The binder covers a mixed surface on a MoaD/ThiS family protein from Emcibacteraceae: short helices, a strand and neighbouring loops, where nonpolar side chains lie among charged ones. Every structure here is computed rather than measured, as is every gain, loss or tie.

Target sequence: MSKADEAVAILRVSGSECTLPLSEVTIDRFLAEARAVGLEEFSVYCNGEEVHGPADLLAIENAIYVIAPPDEELPDEDEDEEPPHDSD

Starting binder: SSKKKEEEERAMKAFSKIAEIAAEFFGEELEEILDEAKSKEELADKVVDLLKDEADEEELENFKKAVKMQSFENVISSFEWMLIQAKKRKRKKN

This is the structural model for those sequences.
Amino acid sequence: MSKADEAVAILRVSGSECTLPLSEVTIDRFLAEARAVGLEEFSVYCNGEEVHGPADLLAIENAIYVIAPPDEELPDEDEDEEPPHDSD
Amino acid sequence: SSKKKEEEERAMKAFSKIAEIAAEFFGEELEEILDEAKSKEELADKVVDLLKDEADEEELENFKKAVKMQSFENVISSFEWMLIQAKKRKRKKN
């Protein structure tokens, strides 16, 4: 119910998934979530793009945020349909 | 207005850049500042003093504006996150 408060995003961490109000899409929240699962080092992704700094963390409705161990543990690169970056 | 939105975006970009530089090149000093600062204003002043020779005055002013836009907790966590990113980068080189 809650058409007025349906602005949420999805957070995935350690194989778990939850919804997150856009007001809670913050570095403080993501740092807390990473620490809760025991990650000392981690990367944040928004819809598959790594977030490198606070200015790059945008609160986007229905976006999927992923907190994951550093790149060397990212298991797959199933996004290989992007290799033809240049069209020629 | 879009002018205010653009100013806020510039402020946040300066904040990210300053935090990255502090974490990358002055990580130990930044950790001490984060431990000692009792307000976001004090934290900002100490970071500006730390980086006055590394960033120009306009960037440092935009950084201070961005700190005013955020909670103390989010400022602390953003710096901590940048420290984590810097350590991750250094581990890859080792």

Substitutions are always in the binder. Each trial modifies the template, the best design so far, and is compared with it.

## Trial 1

Binder Asn74 hydrogen-bonds to the target's Asp28 backbone, Glu80 touches target Leu31 and pairs with Arg35, and Arg91 pairs with target Glu41. Are Asn74Pro, Glu80Leu and Arg91Glu together deleterious to predicted binding?

Yes, severely, and no reliable complex emerges. Proline can disrupt a helix, leucine cannot form a salt bridge, and glutamate could repel Glu41; any of these may contribute.

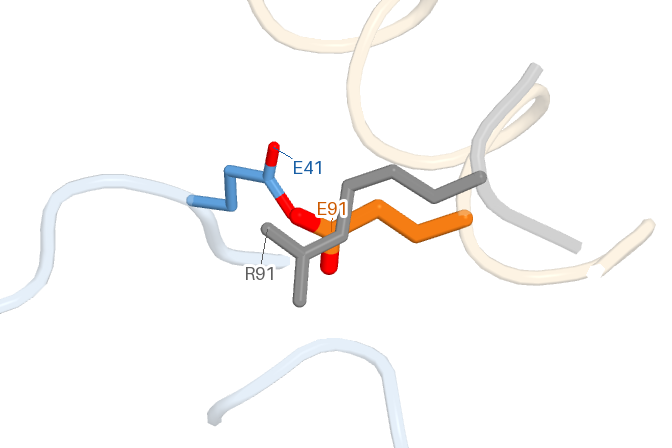
Arg91Glu near target Glu41, with the old side chain gray, the new one orange and target residues blue. Dashes in these pictures mark polar contacts in a single prediction; a bond that most other predictions lack is treated as absent in the text.

## Trial 2

Binder Ser77 rests against target Ile27 and Asp28, hydrogen-bonding to the latter, while Ser78 touches target Pro54. With Ser77Ala and Ser78Asn, would predicted binding get stronger?

Yes, and this becomes the template. Ala77 keeps both neighbours without the hydrogen bond, and Asn78 reaches Ile27 as well as Pro54. Alanine's preference for helices or asparagine's longer reach may help.

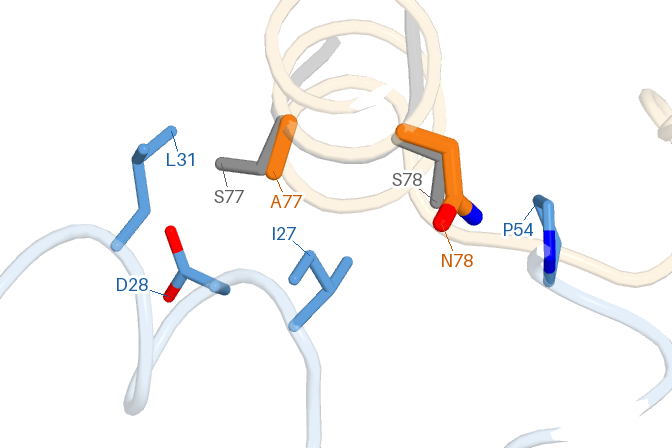
Ser77Ala and Ser78Asn with target Ile27, Asp28, Leu31 and Pro54.

## Trial 3

Binder Phe15 lies against target Pro54, Arg91 pairs with Glu41, and Lys92 grazes Asp71. How is predicted binding affected by Phe15Tyr, Arg91Lys and Lys92Ile?

Negatively. Tyr15 and Lys91 preserve their contacts, but Ile92 has no lasting partner, and binder Ser16 and Met82 lose packing against target Pro54 and Gly53, respectively. A small shift in fit may be responsible.

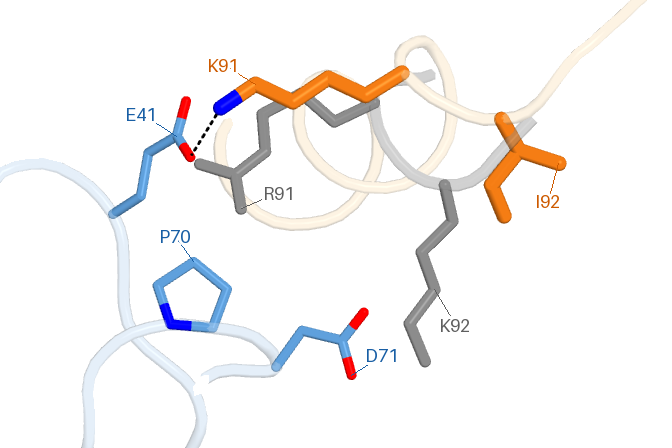
Lys92Ile and Arg91Lys with target Glu41, Pro70 and Asp71.

## Trial 4

Binder Asn74 now only brushes target Thr26, Ile27 and Asp28, while Ala77 sits against the last two. Are Asn74Val and Ala77Val deleterious to modelled binding?

Yes, greatly; the binder has no dependable placement. Branched valine suits helices less well than alanine and may crowd this close approach.

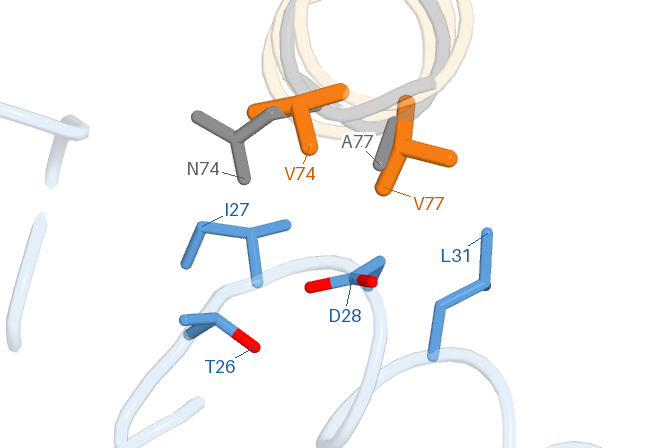
Ala77Val and Asn74Val with target Thr26, Ile27, Asp28 and Leu31.

## Trial 5

Binder Lys87 skims target Glu41, which forms a salt bridge with Arg91. If the binder carried Lys87Asp and Arg91Lys, would predicted binding strengthen?

No, it would stay about the same, so the template stands. Asp87 brings a like charge near Glu41, but Lys91 touches that residue and maintains the bridge. Either positive side chain seems workable at 91.

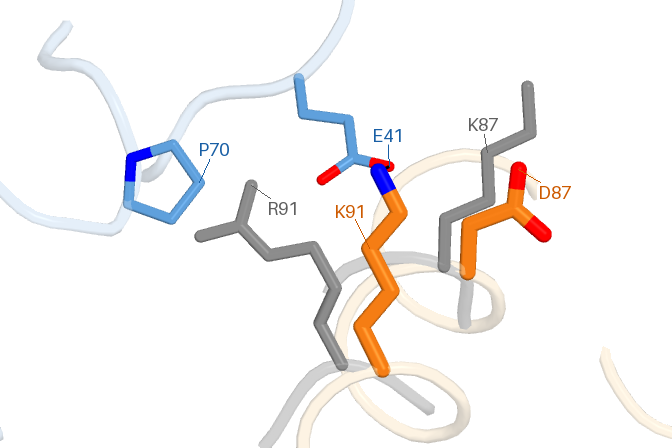
Arg91Lys and Lys87Asp with target Glu41 and Pro70.

## Trial 6

Binder Ala77 contacts target Ile27 and Asp28, and Lys92 is just within reach of Asp71. What do Ala77Met and Lys92Leu do to expected binding?

They damage it badly, leaving no credible bound arrangement. Methionine may be too large for position 77, although the lost charge at 92 could also matter.

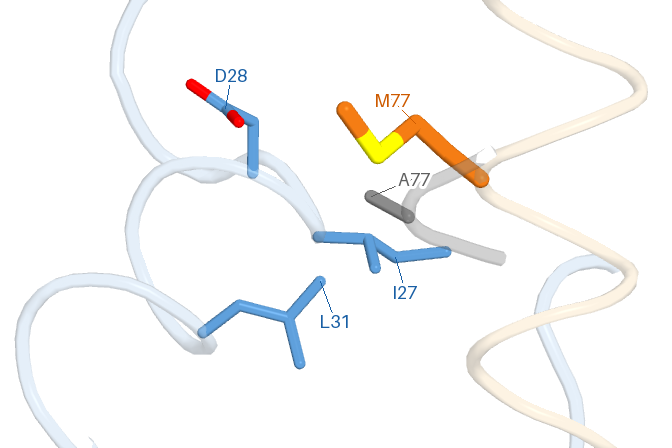
Ala77Met with target Ile27, Asp28 and Leu31.

## Trial 7

Binder Phe15 meets target Pro54, and Ile84 lies against Glu41 and Phe42. Are Phe15Tyr and Ile84Glu deleterious to predicted binding?

Yes, strongly, and the complex cannot be placed with confidence. Glutamate would put a negative charge beside an acid and a nonpolar ring, a plausible penalty, though Tyr15 may share the blame.

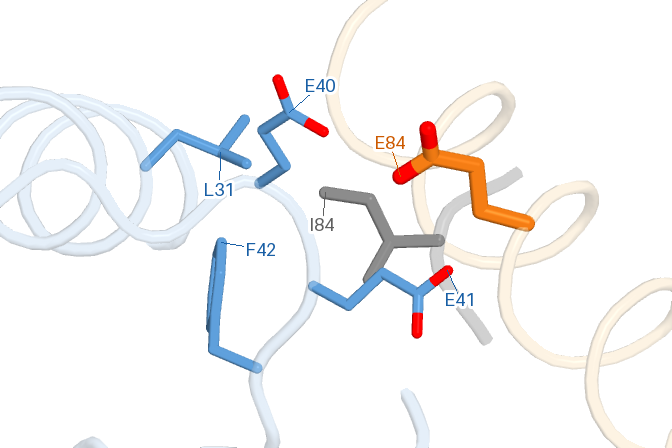
Ile84Glu with target Leu31, Glu40, Glu41 and Phe42.

## Trial 8

Binder Trp81 spans target Ile27, Phe42, Val44, Val51 through Pro54, and Leu57. Lys87 and Lys92 lightly touch target Glu41 and Asp71, respectively. Would Trp81Phe, Lys87Arg and Lys92Arg strengthen predicted binding?

Yes, and all three enter the template. Phe81 retains only Ile27, Phe42, Val44 and Gly53, while Arg87 grazes Glu41 and Arg92 grazes Glu72. Binder Gln85 gains a hydrogen bond to the target's Phe42 backbone, though Ser16 and Met82 lose packing against Pro54. The smaller ring may let the helix settle better, but its effect is not isolated.

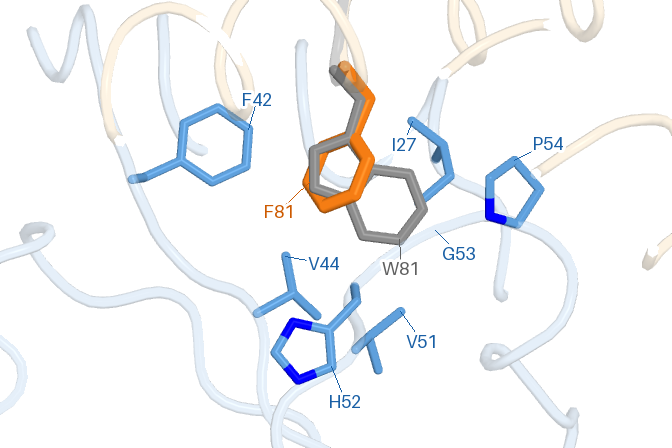
Trp81Phe with target Ile27, Phe42, Val44 and Val51 through Pro54.

## Trial 9

Binder Phe15 rests on target Pro54, and Glu80 pairs with Arg35. How does computed binding respond to Phe15Val and Glu80Phe?

It weakens. Val15 loses steady contact, apparently too short, and Phe80 trades the salt bridge for contact with target Leu31. Binder Ser16 also loses its hydrogen bond to target Ala55, and Asn78 leaves Ile27. The new nonpolar contact seems insufficient compensation.

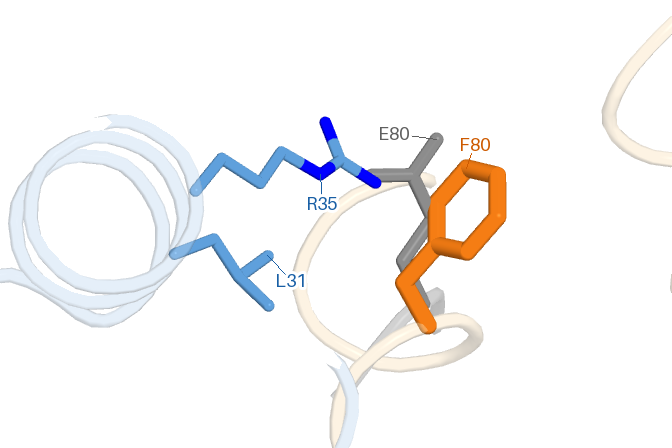
Glu80Phe with target Leu31 and Arg35.

## Trial 10

Binder Ser2 has no regular target partner, while Ser16 hydrogen-bonds to the target's Ala55 backbone. Are Ser2Asn and Ser16Asp deleterious to predicted binding?

No, they are advantageous, and both are carried forward. Asn2 makes no steady contact. Asp16 keeps the hydrogen bond and adds packing against target Gly53, Pro54 and Ala55. This fit at the start of a target helix, where a negative charge is often welcome, probably outweighs repulsion from nearby Asp56.

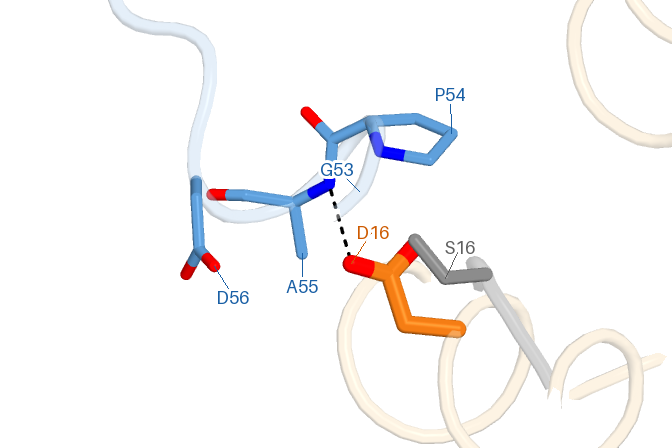
Ser16Asp with target Gly53, Pro54, Ala55 and Asp56.

## Trial 11

Binder Lys4 and Glu28 make no lasting target contacts. With Lys4Arg and Glu28Lys, would modelled binding get stronger?

No, it would hardly change, and neither is kept. Both stay out of the interface, which likely explains the tie, although binder Lys88 loses contact with target Glu41.

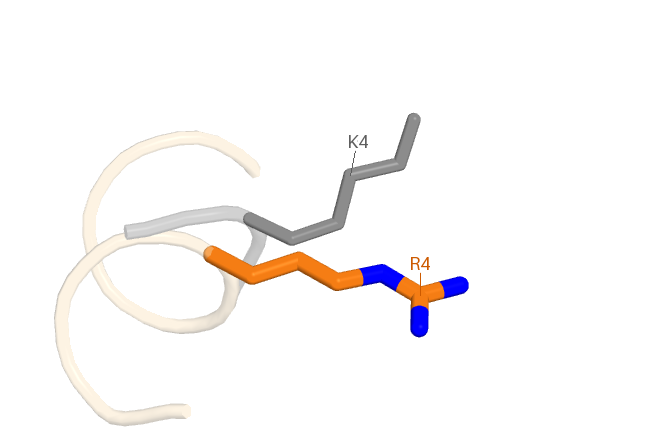
Lys4Arg, with no target residue close enough to draw.

## Trial 12

Binder Met12 covers target Pro54 and Ala55, and Glu80 bridges to Arg35. How is predicted binding affected by Met12Ile and Glu80Arg?

Adversely. Ile12 retains only Ala55, and Arg80 merely brushes target Leu31. Lost packing and the broken bridge are both plausible causes, even though binder Phe81 gains target Val51 and Asp16 no longer lies close to Asp56.

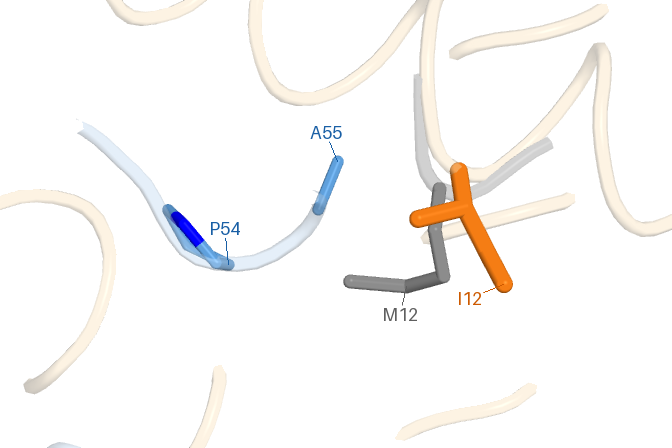
Met12Ile with target Pro54 and Ala55.

## Trial 13

Neither Lys3 nor Glu61 of the binder consistently touches the target. Are Lys3Ala and Glu61Lys deleterious to expected binding?

No, they are neutral, probably because their replacements do not engage it either. The template is unchanged.

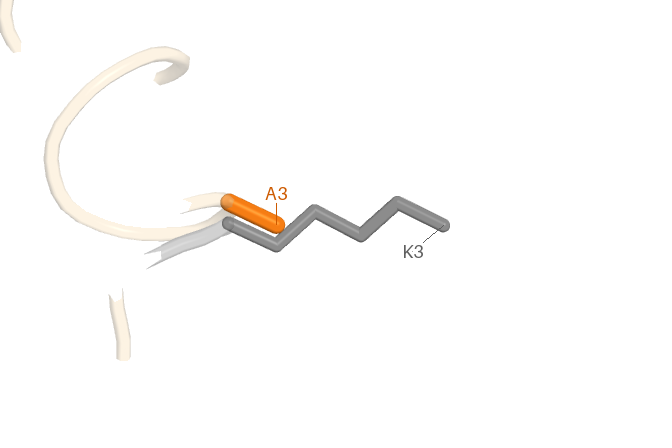
Lys3Ala, with no target residue near enough to show.

## Trial 14

Binder Asp16 sits against target Gly53 through Ala55, Ala77 against Ile27 and Asp28, and Glu80 pairs with Arg35. Would Asp16Glu, Ala77Gly and Glu80Gln strengthen predicted binding?

No, it would weaken instead. Glu16 reproduces aspartate's contacts, but Gly77 only skims target Ile27, Asp28 and Leu31, and uncharged Gln80 only skims Leu31 and Arg35. The missing methyl group and salt bridge are the likelier costs, and glycine may also loosen the helix.

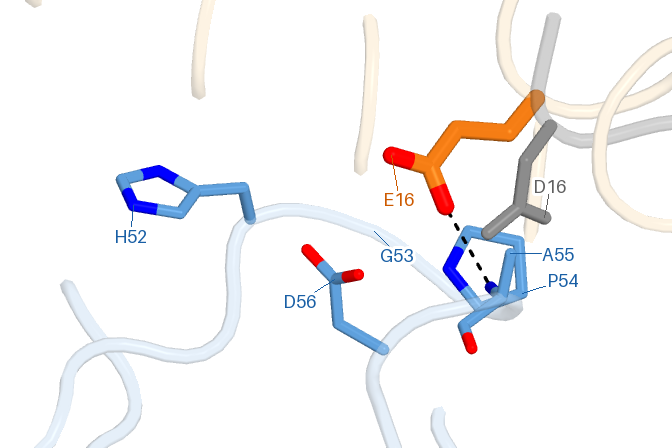
Asp16Glu with target His52 through Asp56.

## Trial 15

Binder Leu43 and Lys65 lie outside the contact surface. How is computed binding affected by Leu43Ile and Lys65Tyr?

It isn't, really, and the template stays. Neither replacement finds a steady partner, and binder Lys88's lost contact with target Glu41 again seems to matter little.

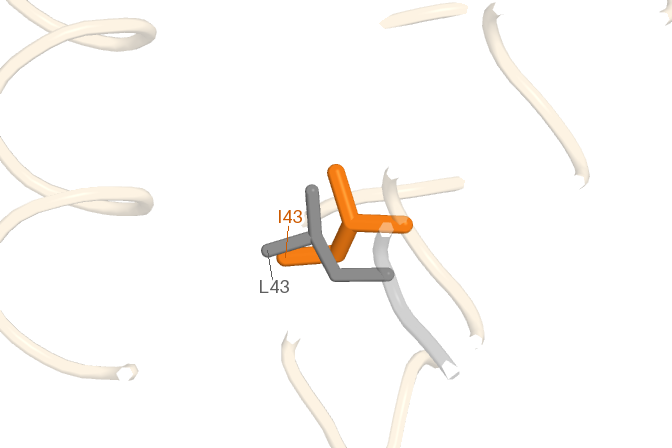
Leu43Ile, with no target residue within drawing range.

## Trial 16

Binder Ile84 contacts target Glu41 and Phe42, and Gln85 hydrogen-bonds to the Phe42 backbone. Are Ile84Phe and Gln85Met deleterious to predicted binding?

Yes, markedly. Phe84 keeps both neighbours, but Met85 loses the hydrogen bond and only grazes target Glu50, Val51 and His52. Binder Glu80 loses its bridge to Arg35, and Phe81 leaves Phe42 and Val44, suggesting that added bulk or the missing bond displaces the helix.

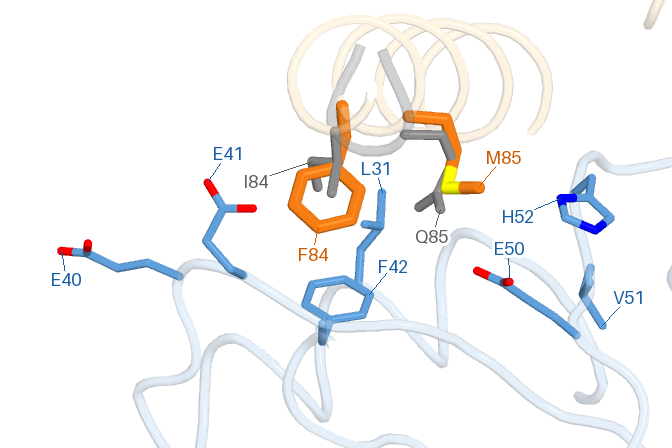
Ile84Phe and Gln85Met with target Leu31, Glu40 through Phe42, and Glu50 through His52.

## The resulting design

The best design comes from trial 10 and carries Ser2Asn, Ser16Asp, Ser77Ala, Ser78Asn, Trp81Phe, Lys87Arg and Lys92Arg. It is predicted to bind far better than the starting binder, with a confidently modelled interface.

Final binder: SNKKKEEEERAMKAFDKIAEIAAEFFGEELEEILDEAKSKEELADKVVDLLKDEADEEELENFKKAVKMQSFENVIANFEFMLIQARKRKRRKN

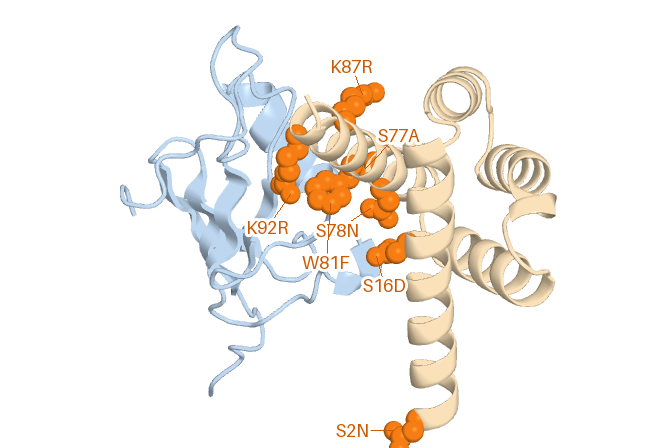
The whole final complex, with the target pale blue, the binder pale orange and side chains that differ from the start as orange spheres.

## What the predictions favor

Two binder helices carry the interface, and because substitutions came in groups, individual preferences remain inferences. On the first helix, the predictions favor Met12 and Phe15 against target Pro54, with Asp16 hydrogen-bonding to the Ala55 backbone.

On the fifth, they favor small Ala77 against target Ile27 and Asp28, Asn78 between Ile27 and Pro54, and aromatic Phe81 among Ile27, Phe42 and Val44. Nonpolar Ile84 and hydrogen-bonding Gln85 both engage target Phe42. Charged side chains complete the fit: Glu80 opposite target Arg35, Lys88 pairing with Glu50 and hydrogen-bonding to Phe42 and Ser43, and a positive residue at 91 near Glu41.

The predictions argue against glycine or larger nonpolar residues at 77, losing the acid at 80, shortening Phe15, and putting an acid or a bulky ring at 84. Substitutions made only outside the interface offer little predicted benefit.